A nanobody against a basic surface of a bacterial AAA family ATPase

The site on this bacterial AAA family ATPase posed a problem of charge. Its helices were crowded with lysine and arginine, with little hydrocarbon surface between them, so a binder had to pair with flexible cationic side chains while finding something to pack against.

Target sequence: MEQLQYQLKSIRLSAMAAALPTRAQEANANELPHLEFLALLLQDELDTRKERLLQRRLKAAGFPEYKTLEGFDFSFNPALNKRHILELASGSFIYQARSVLLVGPPGVGKTHLAIALGISAIHTGYTVLYRSVFDLVEDMAEAHLLGQRRQLIKKLIKPDLLIIDEFGMKNLSANAAEDLLEVFHRRYHHGANMVATNRPIEDWGKILSDNAAASAILDRLLEEAHLVKIPGRSYRLKQVVKEQKEGKNTGKSNTKSLK

Starting nanobody: QVQLQESGGGLVQAGDSLRLSCAASGRTISDYAMGWFRQAPGKEREFVAASSLNTKYADSVKGRFTISRNNAKNTVYLQMNSLKPEDTAVYYCVADPDNDGGIRYTDVVFDYWGQGTQVTVSS

Backbone model:
Amino acid sequence: MEQLQYQLKSIRLSAMAAALPTRAQEANANELPHLEFLALLLQDELDTRKERLLQRRLKAAGFPEYKTLEGFDFSFNPALNKRHILELASGSFIYQARSVLLVGPPGVGKTHLAIALGISAIHTGYTVLYRSVFDLVEDMAEAHLLGQRRQLIKKLIKPDLLIIDEFGMKNLSANAAEDLLEVFHRRYHHGANMVATNRPIEDWGKILSDNAAASAILDRLLEEAHLVKIPGRSYRLKQVVKEQKEGKNTGKSNTKSLK
Amino acid sequence: QVQLQESGGGLVQAGDSLRLSCAASGRTISDYAMGWFRQAPGKEREFVAASSLNTKYADSVKGRFTISRNNAKNTVYLQMNSLKPEDTAVYYCVADPDNDGGIRYTDVVFDYWGQGTQVTVSS
Repeated sequence: MEQLQYQLKSIRLSAMAAALPTRAQEANANELPHLEFLALLLQDELDTRKERLLQRRLKAAGFPEYKTLEGFDFSFNPALNKRHILELASGSFIYQARSVLLVGPPGVGKTHLAIALGISAIHTGYTVLYRSVFDLVEDMAEAHLLGQRRQLIKKLIKPDLLIIDEFGMKNLSANAAEDLLEVFHRRYHHGANMVATNRPIEDWGKILSDNAAASAILDRLLEEAHLVKIPGRSYRLKQVVKEQKEGKNTGKSNTKSLK
Repeated sequence: QVQLQESGGGLVQAGDSLRLSCAASGRTISDYAMGWFRQAPGKEREFVAASSLNTKYADSVKGRFTISRNNAKNTVYLQMNSLKPEDTAVYYCVADPDNDGGIRYTDVVFDYWGQGTQVTVSS
């Protein structure tokens, strides 16, 4: 037993080695044919490799929290097209290198949808990177100071899906705007983007740059983009109203998170 | 540091096969993303194939080209079958220590590049 486990580990079959004692006991108890026993062991290795890859991709994505479509309350936004959201969850837009725009007022569930669609993309077999605009500004400033601009640009270009959240809630320096425009330019036809913002598309030139080169890059980014408008009241405001109806005096409450 | 040296390029007729080799030195490539790009005269560099967690091919070569590797020899191969005149290019071996590149690769992703080998396919 121990020698066989050592041999399996030495040829990078560590999950098979770990499963071997249990599978051997089950095979003896159930009188499994040798080929069925071997097939179960091979499947244990394959399933473990798939799970390890999934966890690596989830960690690399840098989501601030774990949010799923199953946890999203579509009843808060009955005008939201659930069929369209589920179609986006299939990941076809990622294969096509098309963009998704999540546009709506603060607190309506844009971040939840962005994370949930990002997690769904990983389960479908894609790589994802999530960054808020606040994180991007810090990353870019640090990269410029440390001479690591190329490493940051590579990180932003590489994922199949780049999610930029809270876009337009922080001003970009001229250097940061130029870097982000380079990322969008190099991702055109090669990677999908998802941008969550409270700013109308007309304002994006002012956020990034209003020169002709920036306008051309933005036109390519927005070409055939999926537009998801998320109307309605803030989840945070809805929670405050609910507490007031239940007799709770919350005039001072900043309550909670609908993250 | 990884150094990459391509070989096996040359002049062939349309329909022929050719095998490119890429010998790596300086580091073991077993956990690296390895790949091939090509550049025809007057054109931008184009992704051809990558061997990483998942094997990927450009649509233009899918079914005709096969990337493989021998980690014991620290070598990557590109088997090119049913060659066409439009496959004429300088072929570059590429490497990156991050072996999870998703479904597409761009040239900026790869840190290490070989010098290239010329492949010419005459009609």

Residues are numbered sequentially along each chain, not by an antibody scheme. All structures and binding outcomes here were computed, and none was measured.

The starting nanobody bound in the model mainly through CDR3. Its D96, D98, D100 and D111 formed salt bridges among the target's R57, K154 and K158, while I103, T106, V108 and V109 supplied packing. In CDR1, D31 paired with the target's R12.

1. With I103R+R104Y+V108E+F110Y in CDR3, predicted binding dropped sharply from that of the starting design. I103 had packed against the target's Y95, Y126 and D160, R104 had hydrogen-bonded to the backbone of I94 and Y95, and V108 had rested on I157. The variant had no reliable pose. Replacing two hydrophobic contacts with charges may have been costly, but no one change could be blamed.

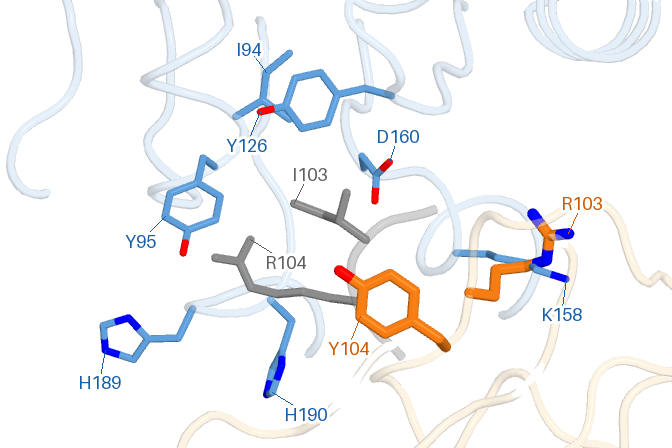
I103R and R104Y laid onto the earlier pose near target Y95, Y126, D160 and H190, with old side chains gray, new ones orange and target residues blue. Each close-up shows one of several predicted models, with close polar atoms joined by dashes; the text follows the consensus of the predictions, so the two can differ.

2. In the N54E+V108E+V109W variant, predicted recognition improved, making it the running best. E108 traded packing on the target's I157 for a salt bridge with R186, a natural pairing on this surface. W109 kept valine's backbone hydrogen bond to K154 and its packing on K158, while E54 in CDR2 only grazed the target's L53. Elsewhere, the binder's N99 gained a hydrogen bond to R56, though D31 lost its bridge to R12.

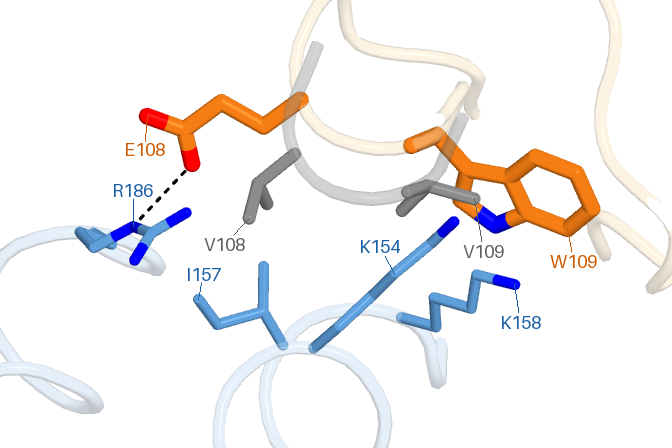
V108E and V109W beside target K154, I157, K158 and R186.

3. Introduced into the running best, W109V was a major setback for predicted binding. The tryptophan had lain against the target's K158, and without it the complex could not be placed with confidence. Valine had made the same contacts in the starting design, so contacts alone did not explain this. Perhaps the larger side chain was needed when its neighbor was E108.

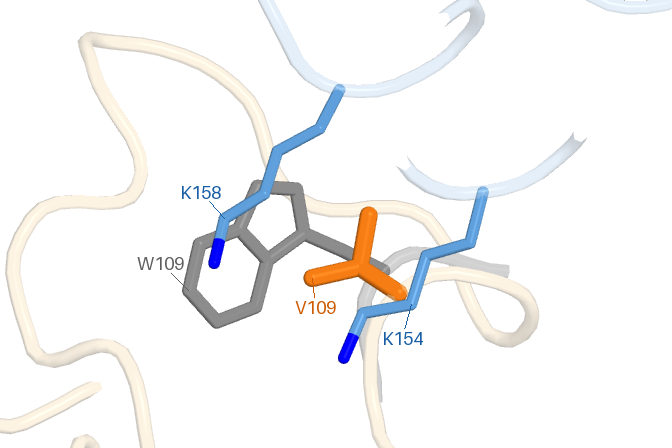
W109V beside target K154 and K158.

4. With I103F+F110Y+D111G, binding fell steeply in the model, and no dependable pose emerged. D111 had formed a salt bridge with the target's K154, which glycine could not, and F110 had only brushed that lysine. A rigid ring might also have fitted poorly where I103 lay against the target's Y95 and Y126.

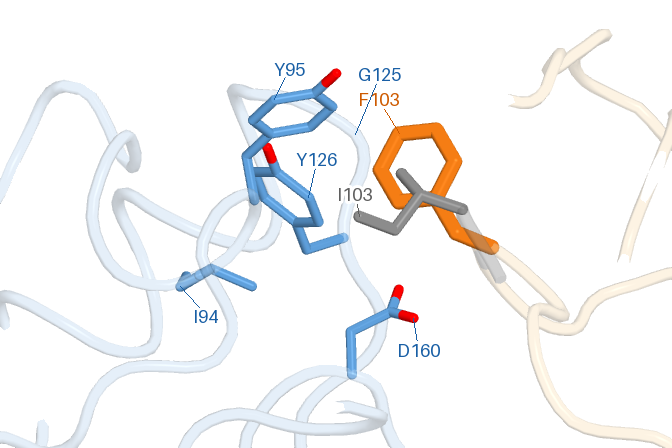
I103F beside target I94, Y95, Y126 and D160.

5. In the D100A+I103A+R104D+W109Y variant, computed recognition was far poorer than in the running best. The changes removed the carboxylate that paired with the target's R57, trimmed the side chain packed on Y95 and Y126, reversed a charge beside H190 and shrank the ring on K158. No trustworthy pose remained to show which mattered most.

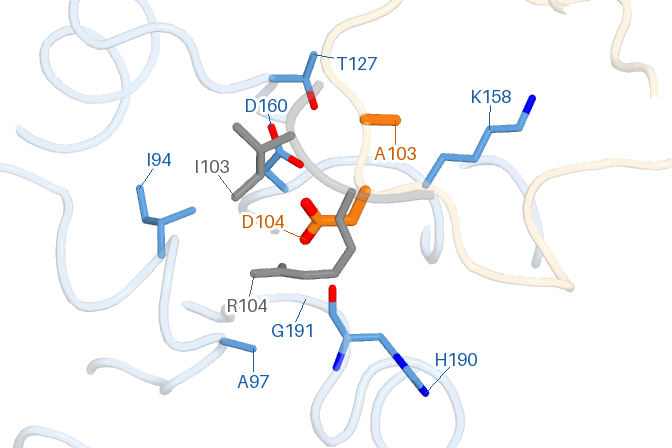
I103A and R104D laid onto the earlier pose near target I94, T127, D160 and H190.

6. L53M+G102L+T106L proved a large setback for modelled binding. The binder's L53 had packed on the target's L53 and R56, T106 on H190, and G102 had sat just within reach of R57, T127 and D160. Leucine may have crowded the space that glycine occupied, although the variant gave no credible pose in which to check.

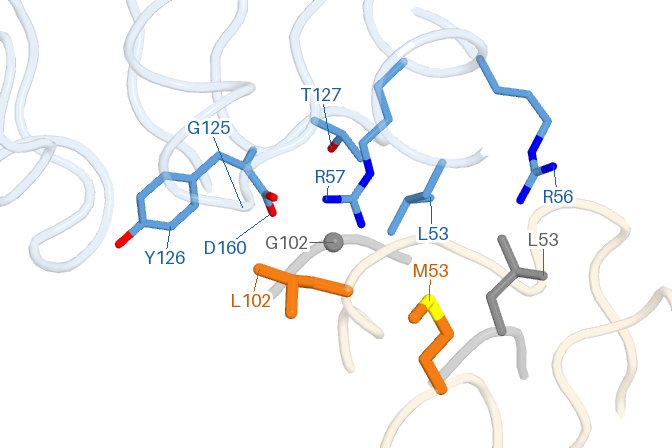
Binder changes L53M and G102L near target L53, R56, R57, T127 and D160.

7. With Y105Q alone, predicted binding dropped heavily and the pose became uncertain. Y105 had made no consistent contact with the target, so no lost interaction accounted for this. The ring may have supported the shape of CDR3 in this particular sequence.

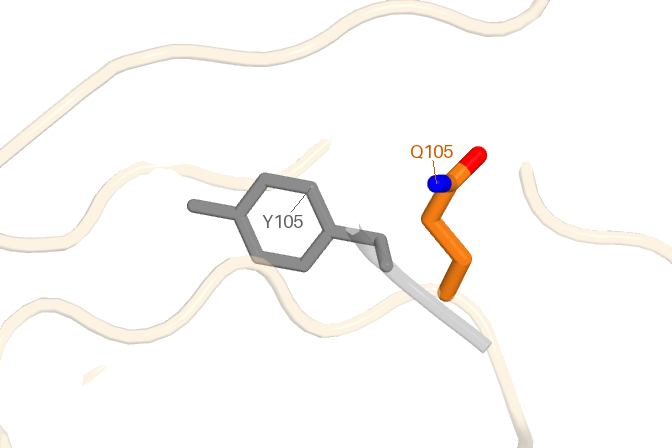
Y105Q, with no target residue close enough to be drawn.

8. In the G102H variant, predicted recognition was much poorer, with no well-defined complex. Glycine had lightly touched the target's R57, T127 and D160. Since the leucine-containing variant had also fared badly, this position probably lacked room for a bulky side chain, or needed a backbone conformation that favors glycine.

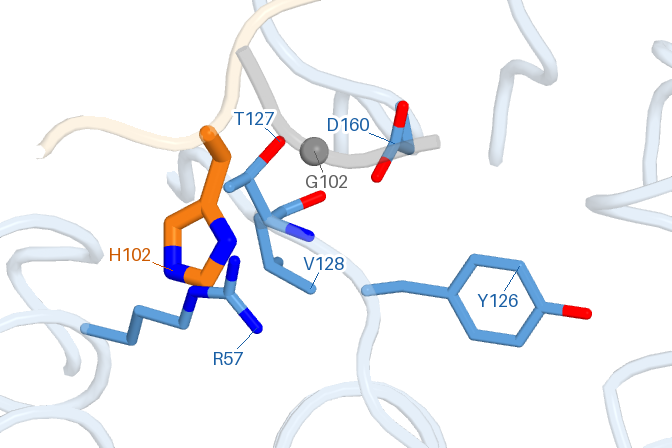
G102H laid onto the earlier pose near target R57, Y126, T127 and D160.

9. On its own, E108V was a setback for predicted binding, though the complex kept a defined pose. Valine regained its packing on the target's I157 but gave up the bridge to R186. The binder also lost hydrogen bonds from N99 to R56 and from R104 to the backbone of H190. Alongside W109, the charged partner was apparently worth more than the hydrophobic one.

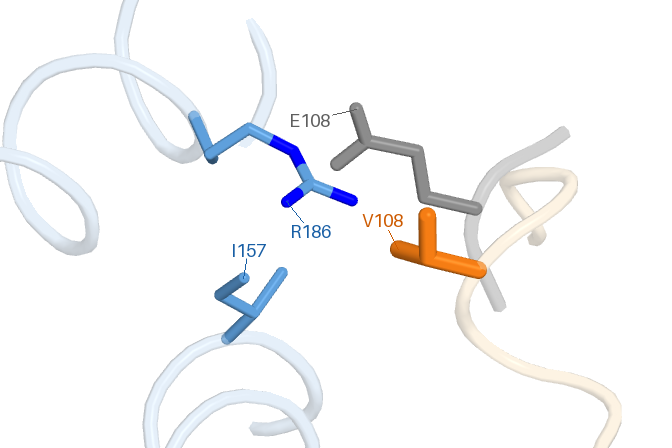
E108V beside target I157 and R186.

10. With D96T+D100N+D111K, modelled binding fell far below the running best, leaving no reliable pose. D96 had bridged the target's K154 and K158, D100 had paired with R57, and D111 with K154. Neutralizing two carboxylates and making the third a lysine probably replaced attraction with some repulsion, although the individual costs were not separated.

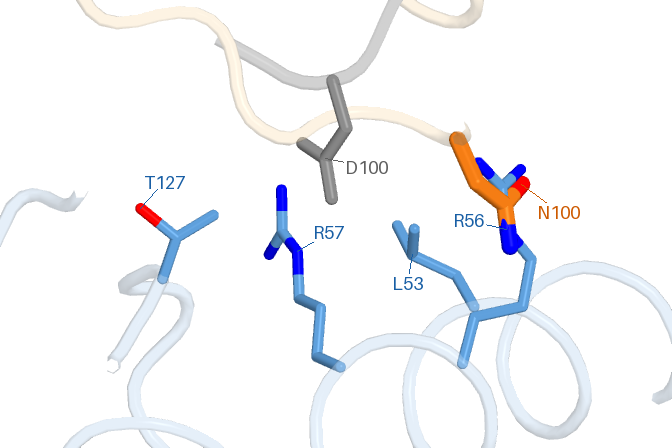
D100N laid onto the earlier pose near target L53, R56, R57 and T127.

11. In the L53F+D100S+I103L+F110L variant, recognition was predicted to be far poorer, and the binder found no convincing position. Serine could not reproduce the salt bridge from D100 to the target's R57. The other changes stayed hydrophobic but altered the shapes presented to the target's L53, Y95 and Y126, so charge and fit were both possible causes.

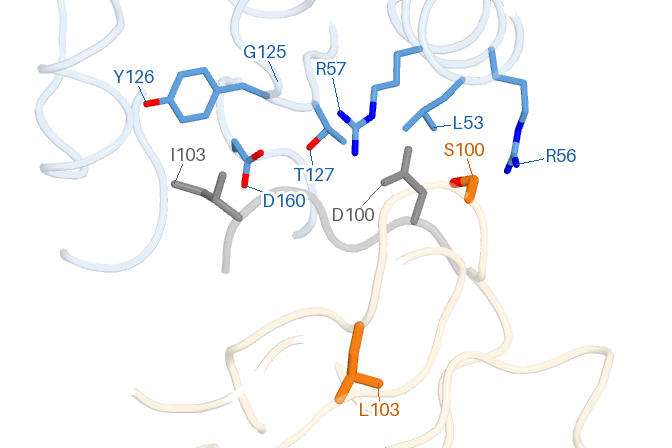
I103L and D100S laid onto the earlier pose near target R56, R57, Y126 and D160.

12. Introduced together, Y105Q+E108V+W109V+F110Y improved predicted binding and became the running best, with N54E retained. The pose shifted. Q105 now packed on the target's H190, V108 returned to I157, V109 held K154 and K158 as before, and Y110 grazed R150. The binder's D31 recovered its bridge to R12 and D98 its backbone hydrogen bond to K158, while D100 lost its bridge to R57 and I103 left Y95. Three of these changes had each been harmful alone, which suggested that the loop residues worked as a set.

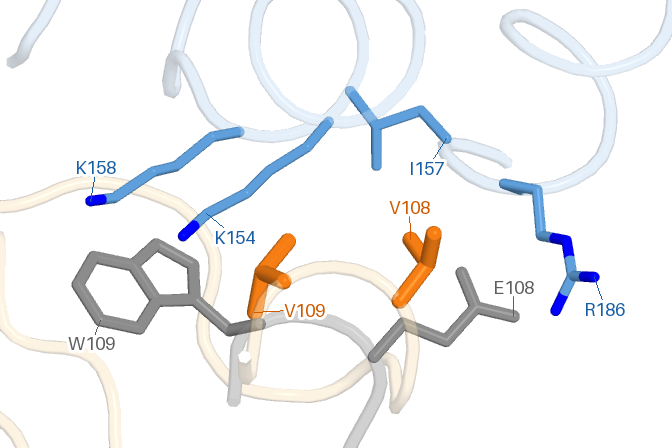
E108V and W109V beside target K154, I157, K158 and R186.

13. With D96W+T106V+D107W, computed binding dropped sharply and no pose could be trusted. In the running best, D96 paired with the target's K154 and K158, and D107 with R186, whereas T106 only skimmed I157 and R186. Exchanging those carboxylates for bulky neutral rings was the likeliest cause.

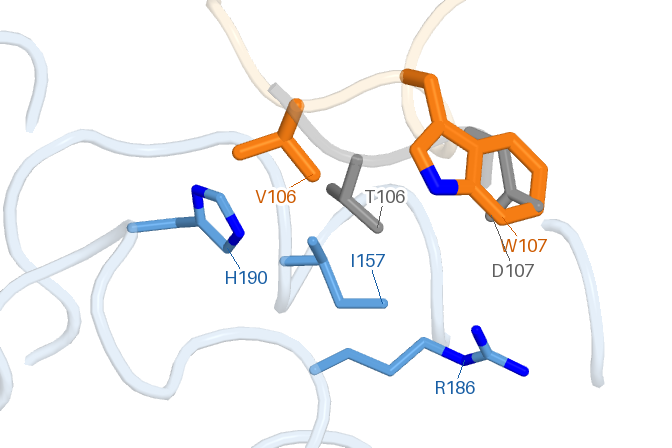
T106V and D107W near target I157, R186 and H190.

14. In the T106V variant, predicted recognition improved over the running best, and the change was kept. Valine is about the size of threonine, with a methyl in place of the hydroxyl, and it turned a glancing contact into packing on the target's I157 and H190. That small patch seemed to suit a nonpolar group, which also pointed to the tryptophans as the trouble in design 13.

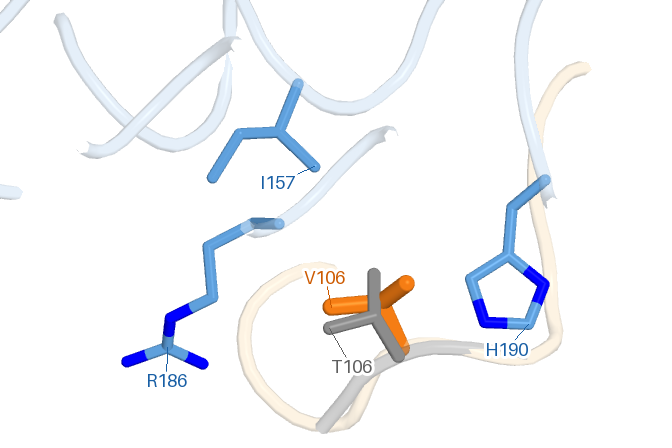
T106V beside target I157, R186 and H190.

Design 14 was the best overall, carrying N54E+Y105Q+T106V+F110Y relative to the start. It had a confidently modelled interface and was predicted to bind far better than the starting nanobody.

Final nanobody: QVQLQESGGGLVQAGDSLRLSCAASGRTISDYAMGWFRQAPGKEREFVAASSLETKYADSVKGRFTISRNNAKNTVYLQMNSLKPEDTAVYYCVADPDNDGGIRQVDVVYDYWGQGTQVTVSS

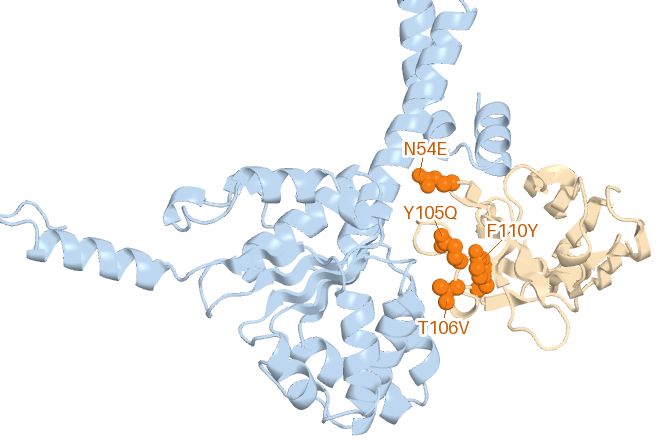
The whole final complex, with the target pale blue, the binder pale orange and side chains that differ from the start as orange spheres.

For this target, the predictions favored carboxylates around a compact hydrophobic contact. The binder's D96, D98 and D111 engaged the target's K154 and K158, D107 paired with R186, D100 with R56, and D31 with R12. Valines at 106, 108 and 109 covered I157, H190 and K158, with Q105 also against H190. I103 packed on K158, P159, H190 and G191 and made a backbone hydrogen bond with K158. The binder's R104 sat near the like-charged K158, a possible liability left unresolved.

The predictions disfavored bulk at 102 and every variant that removed an aspartate or replaced I103, though the latter two were only tested alongside other changes. Positions 105 and 108 to 110 were best chosen together: the models favored Y105, E108 and W109 in one arrangement, and Q105, V108, V109 and Y110 in the better one.